Side-chain swaps in a nanobody against a DUF2935 protein

A surface that mixes charged, polar and aromatic side chains poses a chemical problem: a binder must cover the nonpolar parts while compensating the polar groups for the water they lose. Here that surface is a mostly helical, glutamate-rich face of a DUF2935 domain-containing protein from Bacillota, and the binder is a 114-residue nanobody.

Target sequence: MQFYYGEQMPLRILDEGEFWKHQEAEHTEVIRALVPNLEQRFVQALQEWEQELSRTQATFVQYIETAVRGGAYLQPAFYEQVLELVQFALQESEQFIMLLNQLGTESEALKHNPTAITVLNHIRRESEYFIGIARALLYSQ

Starting nanobody: DVQLQESGGGLVQAGGSLRLSCAASGSTSSIHTMGWWRQAPGKEREFVARIFSSGTTLLADSVKGRFTISIDSAENTLALQMNRLKPEDTAVYYCFARDDGLYWGQGTQVTVSS

Co-folded model of the target and the binder:
């Protein structure tokens, strides 16, 4: 079983999606750990988002396994499925950024913690990086 | 598998209201998130709203304060109440649902005229 490894866009974007969805899920834990007095509604929202992001990461893993087995990534139908997943993941990251922005403006606990604000901004930029990669695949080609 | 069917679209004057519904059928017990996207001609799909099984909601900034998302007591029917509609709300509205997979409806047209 051999896949071309350098120019196979489906495999490269699947690897990026898996990595960044894992990172975003971990970022929800980082925020909760950094702000131990975070309001309960935001703790709940971050826990729900951790589950969502982890499931999306798992979906990317499943697509990687499918792509590696039997050359499925060479088929146009599989490529269409990859593009649908990437579009979902892109918009999921945009929605996650909406939550991060809501935290930064509405959480009294976070808003008055300069270290937490700095980390939040860093986390947002990392989600924006994945969004940039995904947009380059979907729209700027 | 889950199948989604949207309804409630149509033509409405600016400032008016519409209520969209999305009925889910099939293996629905594992669904934990439902929501709405929309797509205007020649544009990218745009997130509108989502709701988790916990009742937590998220709305796009462009519709916040005008749209409300809710789930029927049966948990098989999602609704989108759209108030103070604007011409820029004109689009095909798609329902989505998520368990371990991703499911999309066929879309319902909303047209807002001046």
């Amino acid at each position: 079983m051999q896949f071309y490894y350098g120019e196979q866009m489906p495999l490269r974007i699947l690897d990026e999606g898996e990595f960044w969805k894992h990172q975003e899920a971990e970022h929800t834990e980082v925020i909760r750990a950094l702000v131990p007095n975070l309001e309960q509604r935001f703790v709940q929202a971050l826990q729900e988002w951790e589950q969502e992001l982890s499931r999306t990461q798992a979906t990317f893993v499943q697509y990687i396994e499918t792509a590696v087995r039997g050359g499925a990534y060479l088929q146009p139908a599989f490529y269409e499925q990859v593009l649908e997943l990437v579009q979902f993941a892109l918009q999921e990251s945009e929605q996650f950024i909406m939550l991060l922005n809501q935290l930064g403006t509405e959480s009294e606990a976070l808003k008055h913690n300069p270290t937490a604000i700095t980390v939040l901004n860093h986390i947002r930029r990392e989600s924006e990086y994945f969004i940039g990669i995904a947009r380059a695949l979907l729209y700027s080609q | 598998d889950v199948q989604l069917q949207e309804s409630g679209g149509g033509l409405v004057q600016a400032g008016g209201s519409l209520r969209l519904s999305c009925a889910a059928s099939g293996s629905t017990s594992s669904i934990h998130t439902m929501g709405w996207w929309r797509q205007a001609p020649g544009k990218e799909r745009e997130f509108v709203a989502r709701i988790f099984s916990s009742g937590t909601t998220l709305l796009a900034d462009s519709v916040k304060g005008r749209f409300t998302i809710s789930i029927d007591s049966a948990e098989n029917t999602l609704a989108l109440q759209m108030n103070r509609l604007k011409p820029e709300d004109t689009a095909v509205y798609y329902c989505f649902a998520r368990d371990d997979g991703l499911y999309w409806g066929q879309g319902t047209q909303v047209t807002v005229s001046s």

All structures and outcomes are computed predictions, and none comes from a laboratory measurement. Numbering runs sequentially along each chain and follows no antibody scheme.

Round 1. R50Y replaces a CDR2 arginine that forms a salt bridge with target Glu52 and a hydrogen bond to Gln95. Provided R50Y is present, the binder's predicted hold on the target stays about the same, and the starting design is retained. Tyr50 hydrogen-bonds to target Glu52 and rests against Phe88, which may offset the lost contacts.

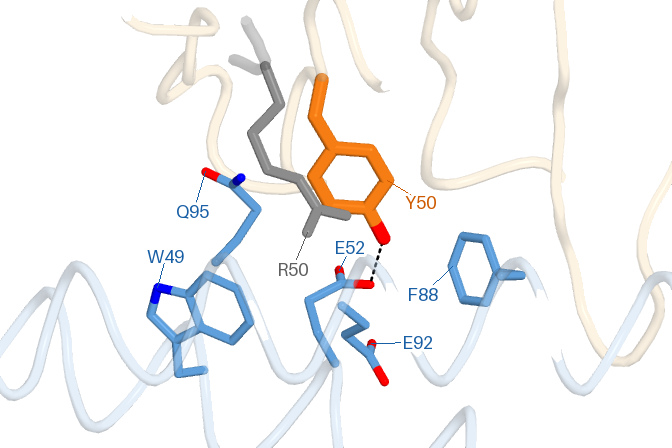
R50Y, with the old side chain in gray, the new one in orange, and target residues including Glu52, Phe88 and Gln95 in blue. The close-ups each come from a single predicted structure, whose polar contacts are dashed; the discussion ignores those that don't recur across predictions.

Round 2. L58F changes a CDR2 leucine lying against target Gln95 and Met98. Compared with the starting design, predicted binding is stronger, and the swap is carried forward. Phe58 keeps both contacts and also reaches target Trp49, so added aromatic packing is the likely benefit.

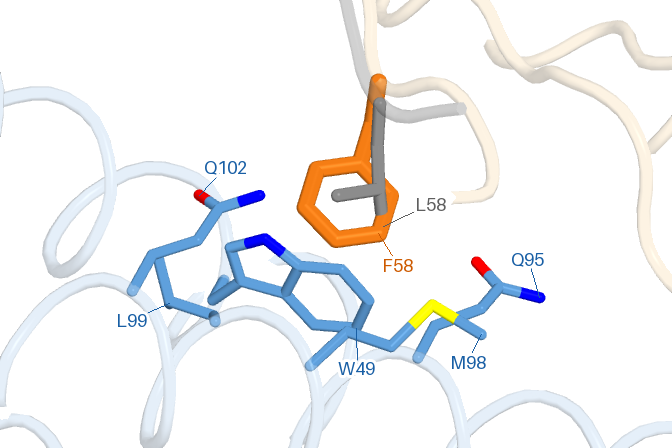
L58F beside target Trp49, Gln95 and Met98.

Round 3. F52G removes a CDR2 ring that sits against target Trp49 and Glu52. When it is introduced into the best design so far, modelled binding declines sharply, and the swap is dropped. Gly52 only grazes target Glu52, and binder Ser54 loses its hydrogen bond to target Glu48. The position appears to need a side chain that fills this space.

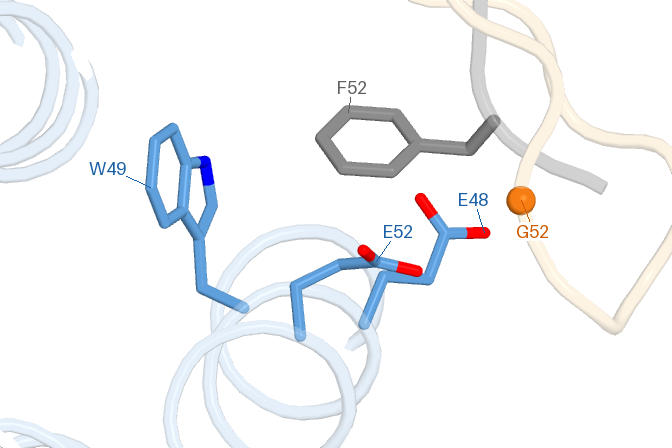
F52G with target Glu48, Trp49 and Glu52.

Round 4. F52Y adds a hydroxyl to the same ring, next to target Trp49 and Glu52. The swap is predicted to leave the binder attached far less tightly, so Phe52 stays. Tyr52 contacts target Glu48 and Glu52 but no longer Trp49, and binder Arg50 loses its salt bridge to target Glu52. Accommodating the polar hydroxyl may pull the ring away from the tryptophan.

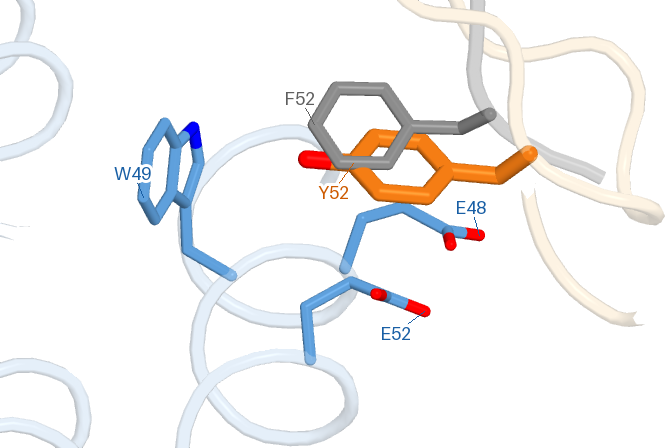
F52Y with target Glu48, Trp49 and Glu52.

Round 5. T56I replaces a CDR2 threonine that hydrogen-bonds to target Glu48. With T56I present, the computed hold is essentially unchanged, and the swap is not adopted. Ile56 leans on target Gln44, while binder Arg50 gains contact with target Trp49. The new packing plausibly balances the lost hydrogen bond.

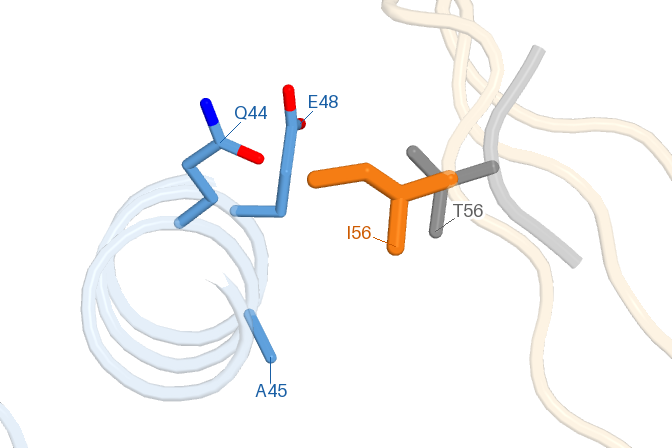
T56I near target Gln44, Ala45 and Glu48.

Round 6. F58R puts a charged chain in place of the ring touching target Trp49, Gln95 and Met98. Against the best design so far, predicted binding is weaker, and Phe58 remains. Arg58 merely brushes target Trp49, Gln95, Leu99 and Gln102, and binder Arg50 loses its bond to target Gln95. A new salt bridge from binder Arg45 to target Glu84 apparently cannot make up for the ring's packing.

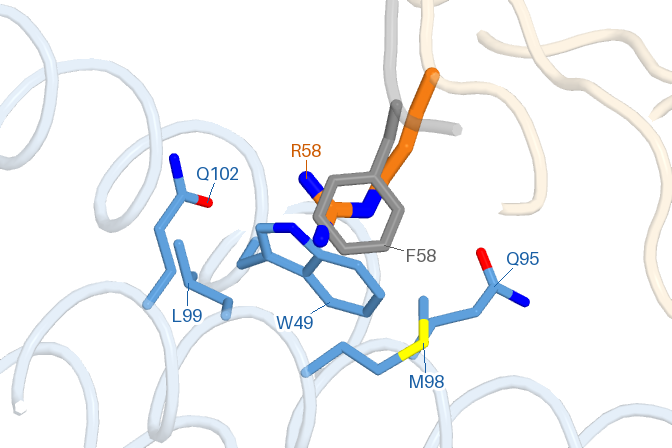
F58R among target Trp49, Gln95, Met98, Leu99 and Gln102.

Round 7. H32F/F96A/R98K/D100G alters CDR1 and CDR3. Beforehand, binder His32 hydrogen-bonds to target Arg55, binder Phe96 lies on target Phe88, and binder Asp100 skims target Thr59 and Gln62. Binder Arg98 hydrogen-bonds to target Thr56, Thr59 and the Arg55 backbone, pairs with Glu92 and touches Phe88. When these swaps enter the best design so far, predicted binding falls steeply, and none is kept. Phe32 meets target Glu52 and Arg55, Ala96 has no stable contact, and Gly100 remains peripheral. Lys98 keeps target Thr56 and Phe88 but pairs with Glu52, which loses its bond from binder Thr33. Reduced packing and rearranged polar contacts could both contribute, and no single swap can be blamed.

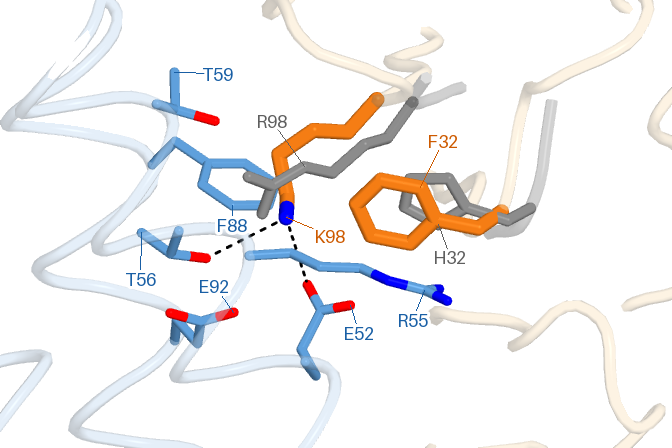
R98K and H32F with target Glu52, Arg55, Thr56, Phe88 and Glu92.

Round 8. R50S/S53K/R98Q/D99S replaces two binder residues without stable contacts, Ser53 and Asp99, and two arginines. Arg50 bonds to target Glu52 and Gln95, while Arg98 engages target Arg55, Thr56, Thr59, Phe88 and Glu92. The set is expected to leave the binder holding far more tightly, and all four swaps are carried forward. Gln98 keeps the hydrogen bond to target Thr56 and the contact with Phe88. Ser50 and Ser99 lightly touch target Gln95 and Arg55, respectively, and Lys53 has no lasting partner. Elsewhere, binder Arg45 gains a salt bridge to target Glu84 but loses a backbone bond to Gln91, and binder Phe47 shifts its packing from target Gln95 to Gln91. Binder Asp100 gains a backbone bond to target Gln62, while binder Glu44 loses its salt bridge to target Arg135. Removing two long arginines may let the surfaces settle together better, although the contacts do not clearly explain so large a gain, and the credit belongs to the set.

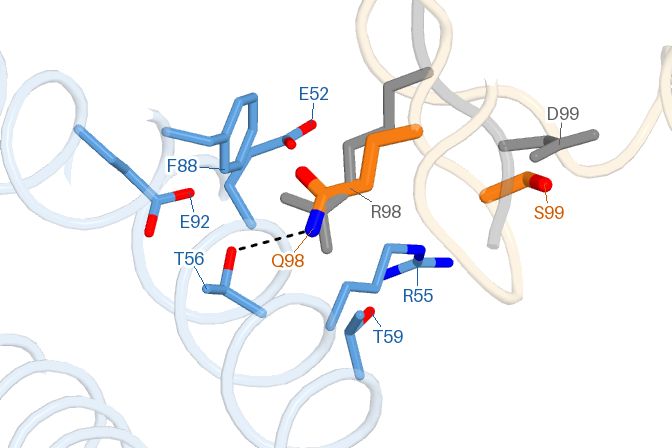
R98Q and D99S with target Arg55, Thr56, Thr59, Phe88 and Glu92.

Round 9. F52M substitutes a flexible nonpolar chain for the ring now contacting target Glu48, Trp49 and Glu52. Provided F52M is present, the modelled grip holds about level, so Phe52 is retained. Met52 covers the same residues, and binder Ser54 gains a backbone bond to target Glu48. Together with the glycine and tyrosine results, this suggests that nonpolar bulk reaching target Trp49 matters more than aromaticity.

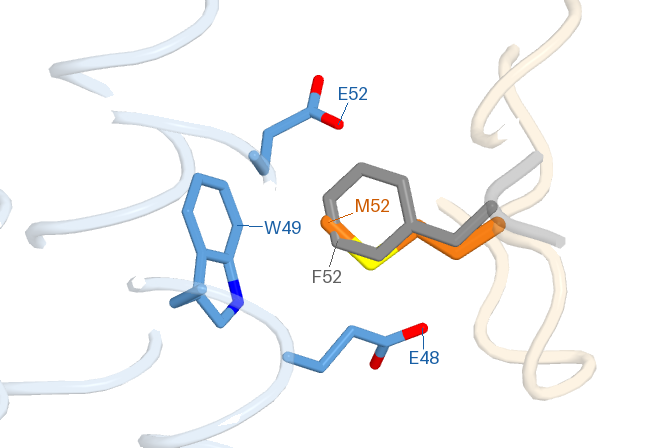
F52M with target Glu48, Trp49 and Glu52.

Round 10. D100G removes the side chain of a CDR3 aspartate whose backbone hydrogen-bonds to target Gln62. Relative to the best design so far, computed binding is much weaker, and the swap is discarded. Gly100 makes the same bond, so the contacts do not explain the result. Greater loop flexibility is one possibility.

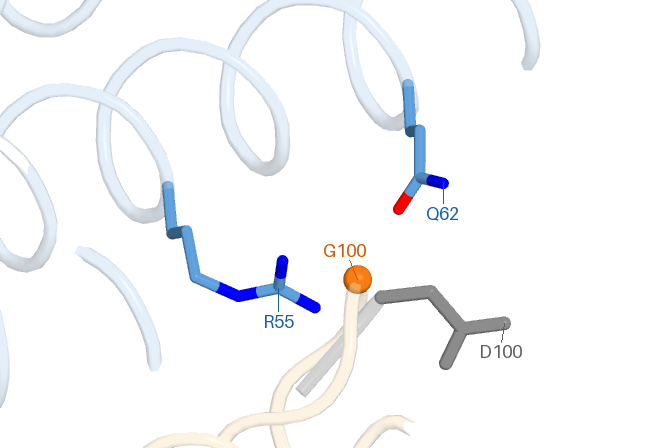
D100G near target Arg55 and Gln62.

Round 11. F58D places a short acid where the binder's ring meets target Trp49 and Gln95. When it is introduced, predicted binding declines greatly, and Phe58 stays. Asp58 hydrogen-bonds to target Gln95 but abandons Trp49. Some packing appears elsewhere, while binder Arg45 loses its salt bridge to target Glu84. As with arginine, a charged group seems a poor substitute for a ring beside the tryptophan.

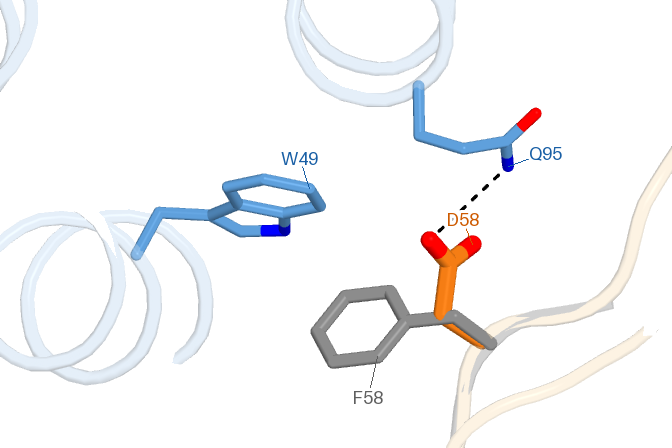
F58D with target Trp49 and Gln95, the old binder laid onto the new pose.

Round 12. L102F enlarges a CDR3 leucine nestled against target Leu85 and Phe88. By prediction, it leaves the binder holding much less tightly, so Leu102 is kept. Phe102 touches the same pair, and binder Phe47 regains target Gln95, but the backbone bond from binder Asp100 to target Gln62 disappears. The larger side chain may displace the loop.

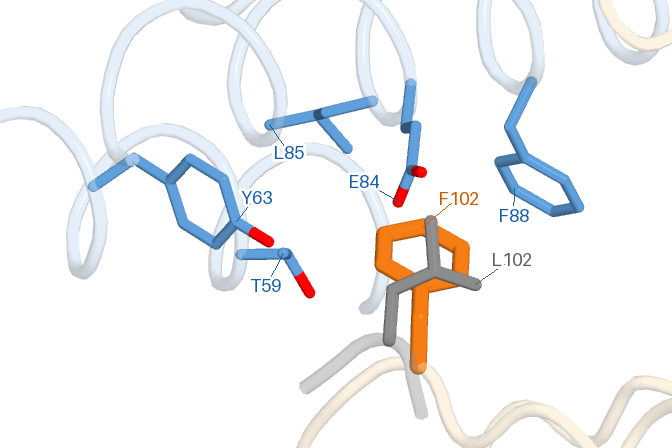
L102F with target Thr59, Tyr63, Leu85 and Phe88.

Round 13. T33S trims a methyl group from a CDR1 threonine that hydrogen-bonds to target Glu52. With T33S in place, the predicted hold tightens, and this becomes the best design so far. Ser33 preserves the bond, while binder Leu102 loses contact with target Leu85. These contacts do not account for the gain, though a smaller residue may position its hydroxyl more easily.

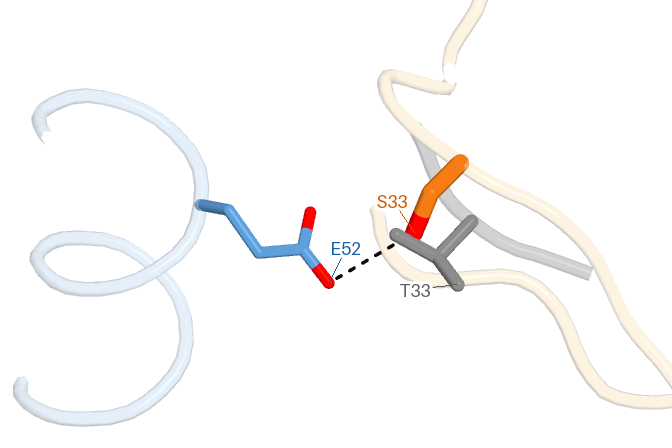
T33S beside target Glu52.

Round 14. S50R/F58I/S99G/L102A spans CDR2 and CDR3. Binder Ser50 and Ser99 graze target Gln95 and Arg55, respectively, binder Phe58 covers target Trp49 and Gln95, and binder Leu102 touches target Phe88. Versus the best design so far, modelled binding is far weaker, and the set is dropped. The pose shifts, with Arg50 bonding to target Glu52 and Gln95, and Ile58 meeting target Trp49, Met98 and Leu99. Gly99 and Ala102 have no stable contacts. Although binder Phe47 and Ser54 gain contacts, binder Ser33 loses its bond to target Glu52, and binder Trp37 leaves target Gln87 and Phe88. Uncovering target Phe88 is a plausible cost, but the swaps' effects cannot be separated.

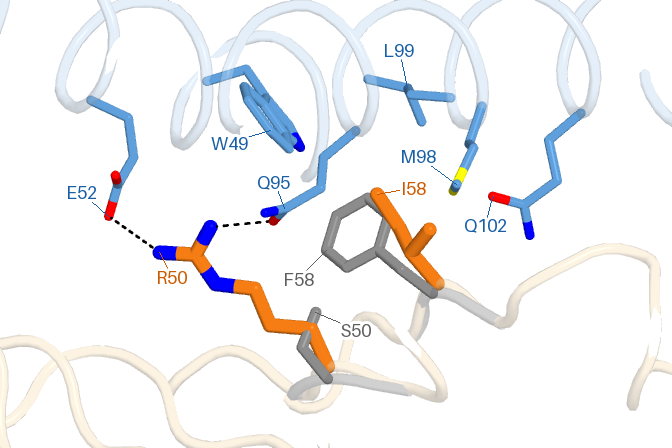
F58I and S50R with target Trp49, Glu52, Gln95 and Met98, the old binder laid onto the new pose.

Round 15. F96L exchanges a CDR3 ring resting on target Phe88 for leucine. The swap is predicted to leave the binder less tightly bound and is not kept. Leu96 still reaches target Phe88, and binder Leu102 regains target Leu85. However, binder His32 loses its packing and Ser33 its hydrogen bond at target Glu52, and binder Gln98 stops packing against target Arg55. The ring may help to position these residues.

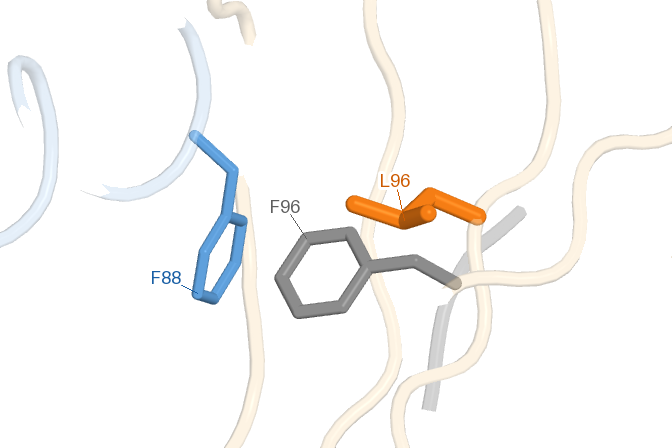
F96L beside target Phe88.

The best design overall comes from round 13 and carries T33S/R50S/S53K/L58F/R98Q/D99S. It is predicted to bind far better than the start, and its interface is modelled with confidence.

Final nanobody: DVQLQESGGGLVQAGGSLRLSCAASGSTSSIHSMGWWRQAPGKEREFVASIFKSGTTFLADSVKGRFTISIDSAENTLALQMNRLKPEDTAVYYCFAQSDGLYWGQGTQVTVSS

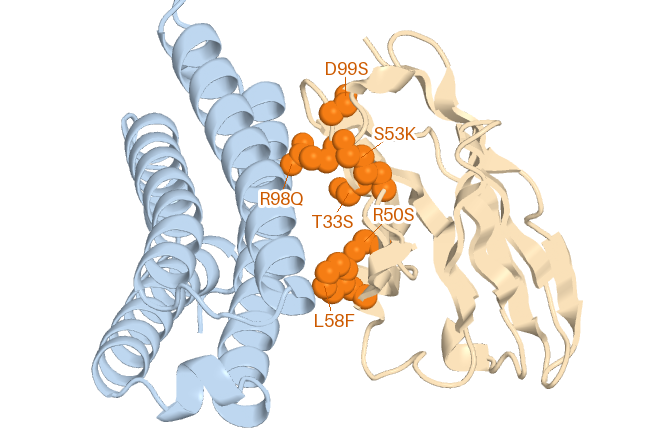
The final complex, with the target in pale blue, the binder in pale orange, and side chains that differ from the start as orange spheres.

The predictions favor a binder that covers two target aromatics, Trp49 and Phe88. At Trp49, they favor phenylalanine at binder position 58 and phenylalanine or methionine at 52. At Phe88, they favor binder Phe96 and Leu102, alongside the framework's Trp37 and Trp104, which are never varied.

Around these patches, the preferred design uses mostly neutral hydrogen-bonding groups: binder His32 and Ser33 for target Glu52, binder Ser54 and Thr56 for target Glu48, and binder Gln98 for target Thr56. Binder position 56 also tolerates isoleucine. Binder Arg45 pairs with target Glu84, and the backbone of binder Asp100 reaches target Gln62. The binder's Ser50, Lys53, Gln98 and Ser99 are supported only as a group.

In the binder, the predictions disfavor charge at 58, glycine or tyrosine at 52, leucine at 96, glycine at 100 and phenylalanine at 102. Overall, they appear to reward well-fitted packing more than additional salt bridges to this acidic surface.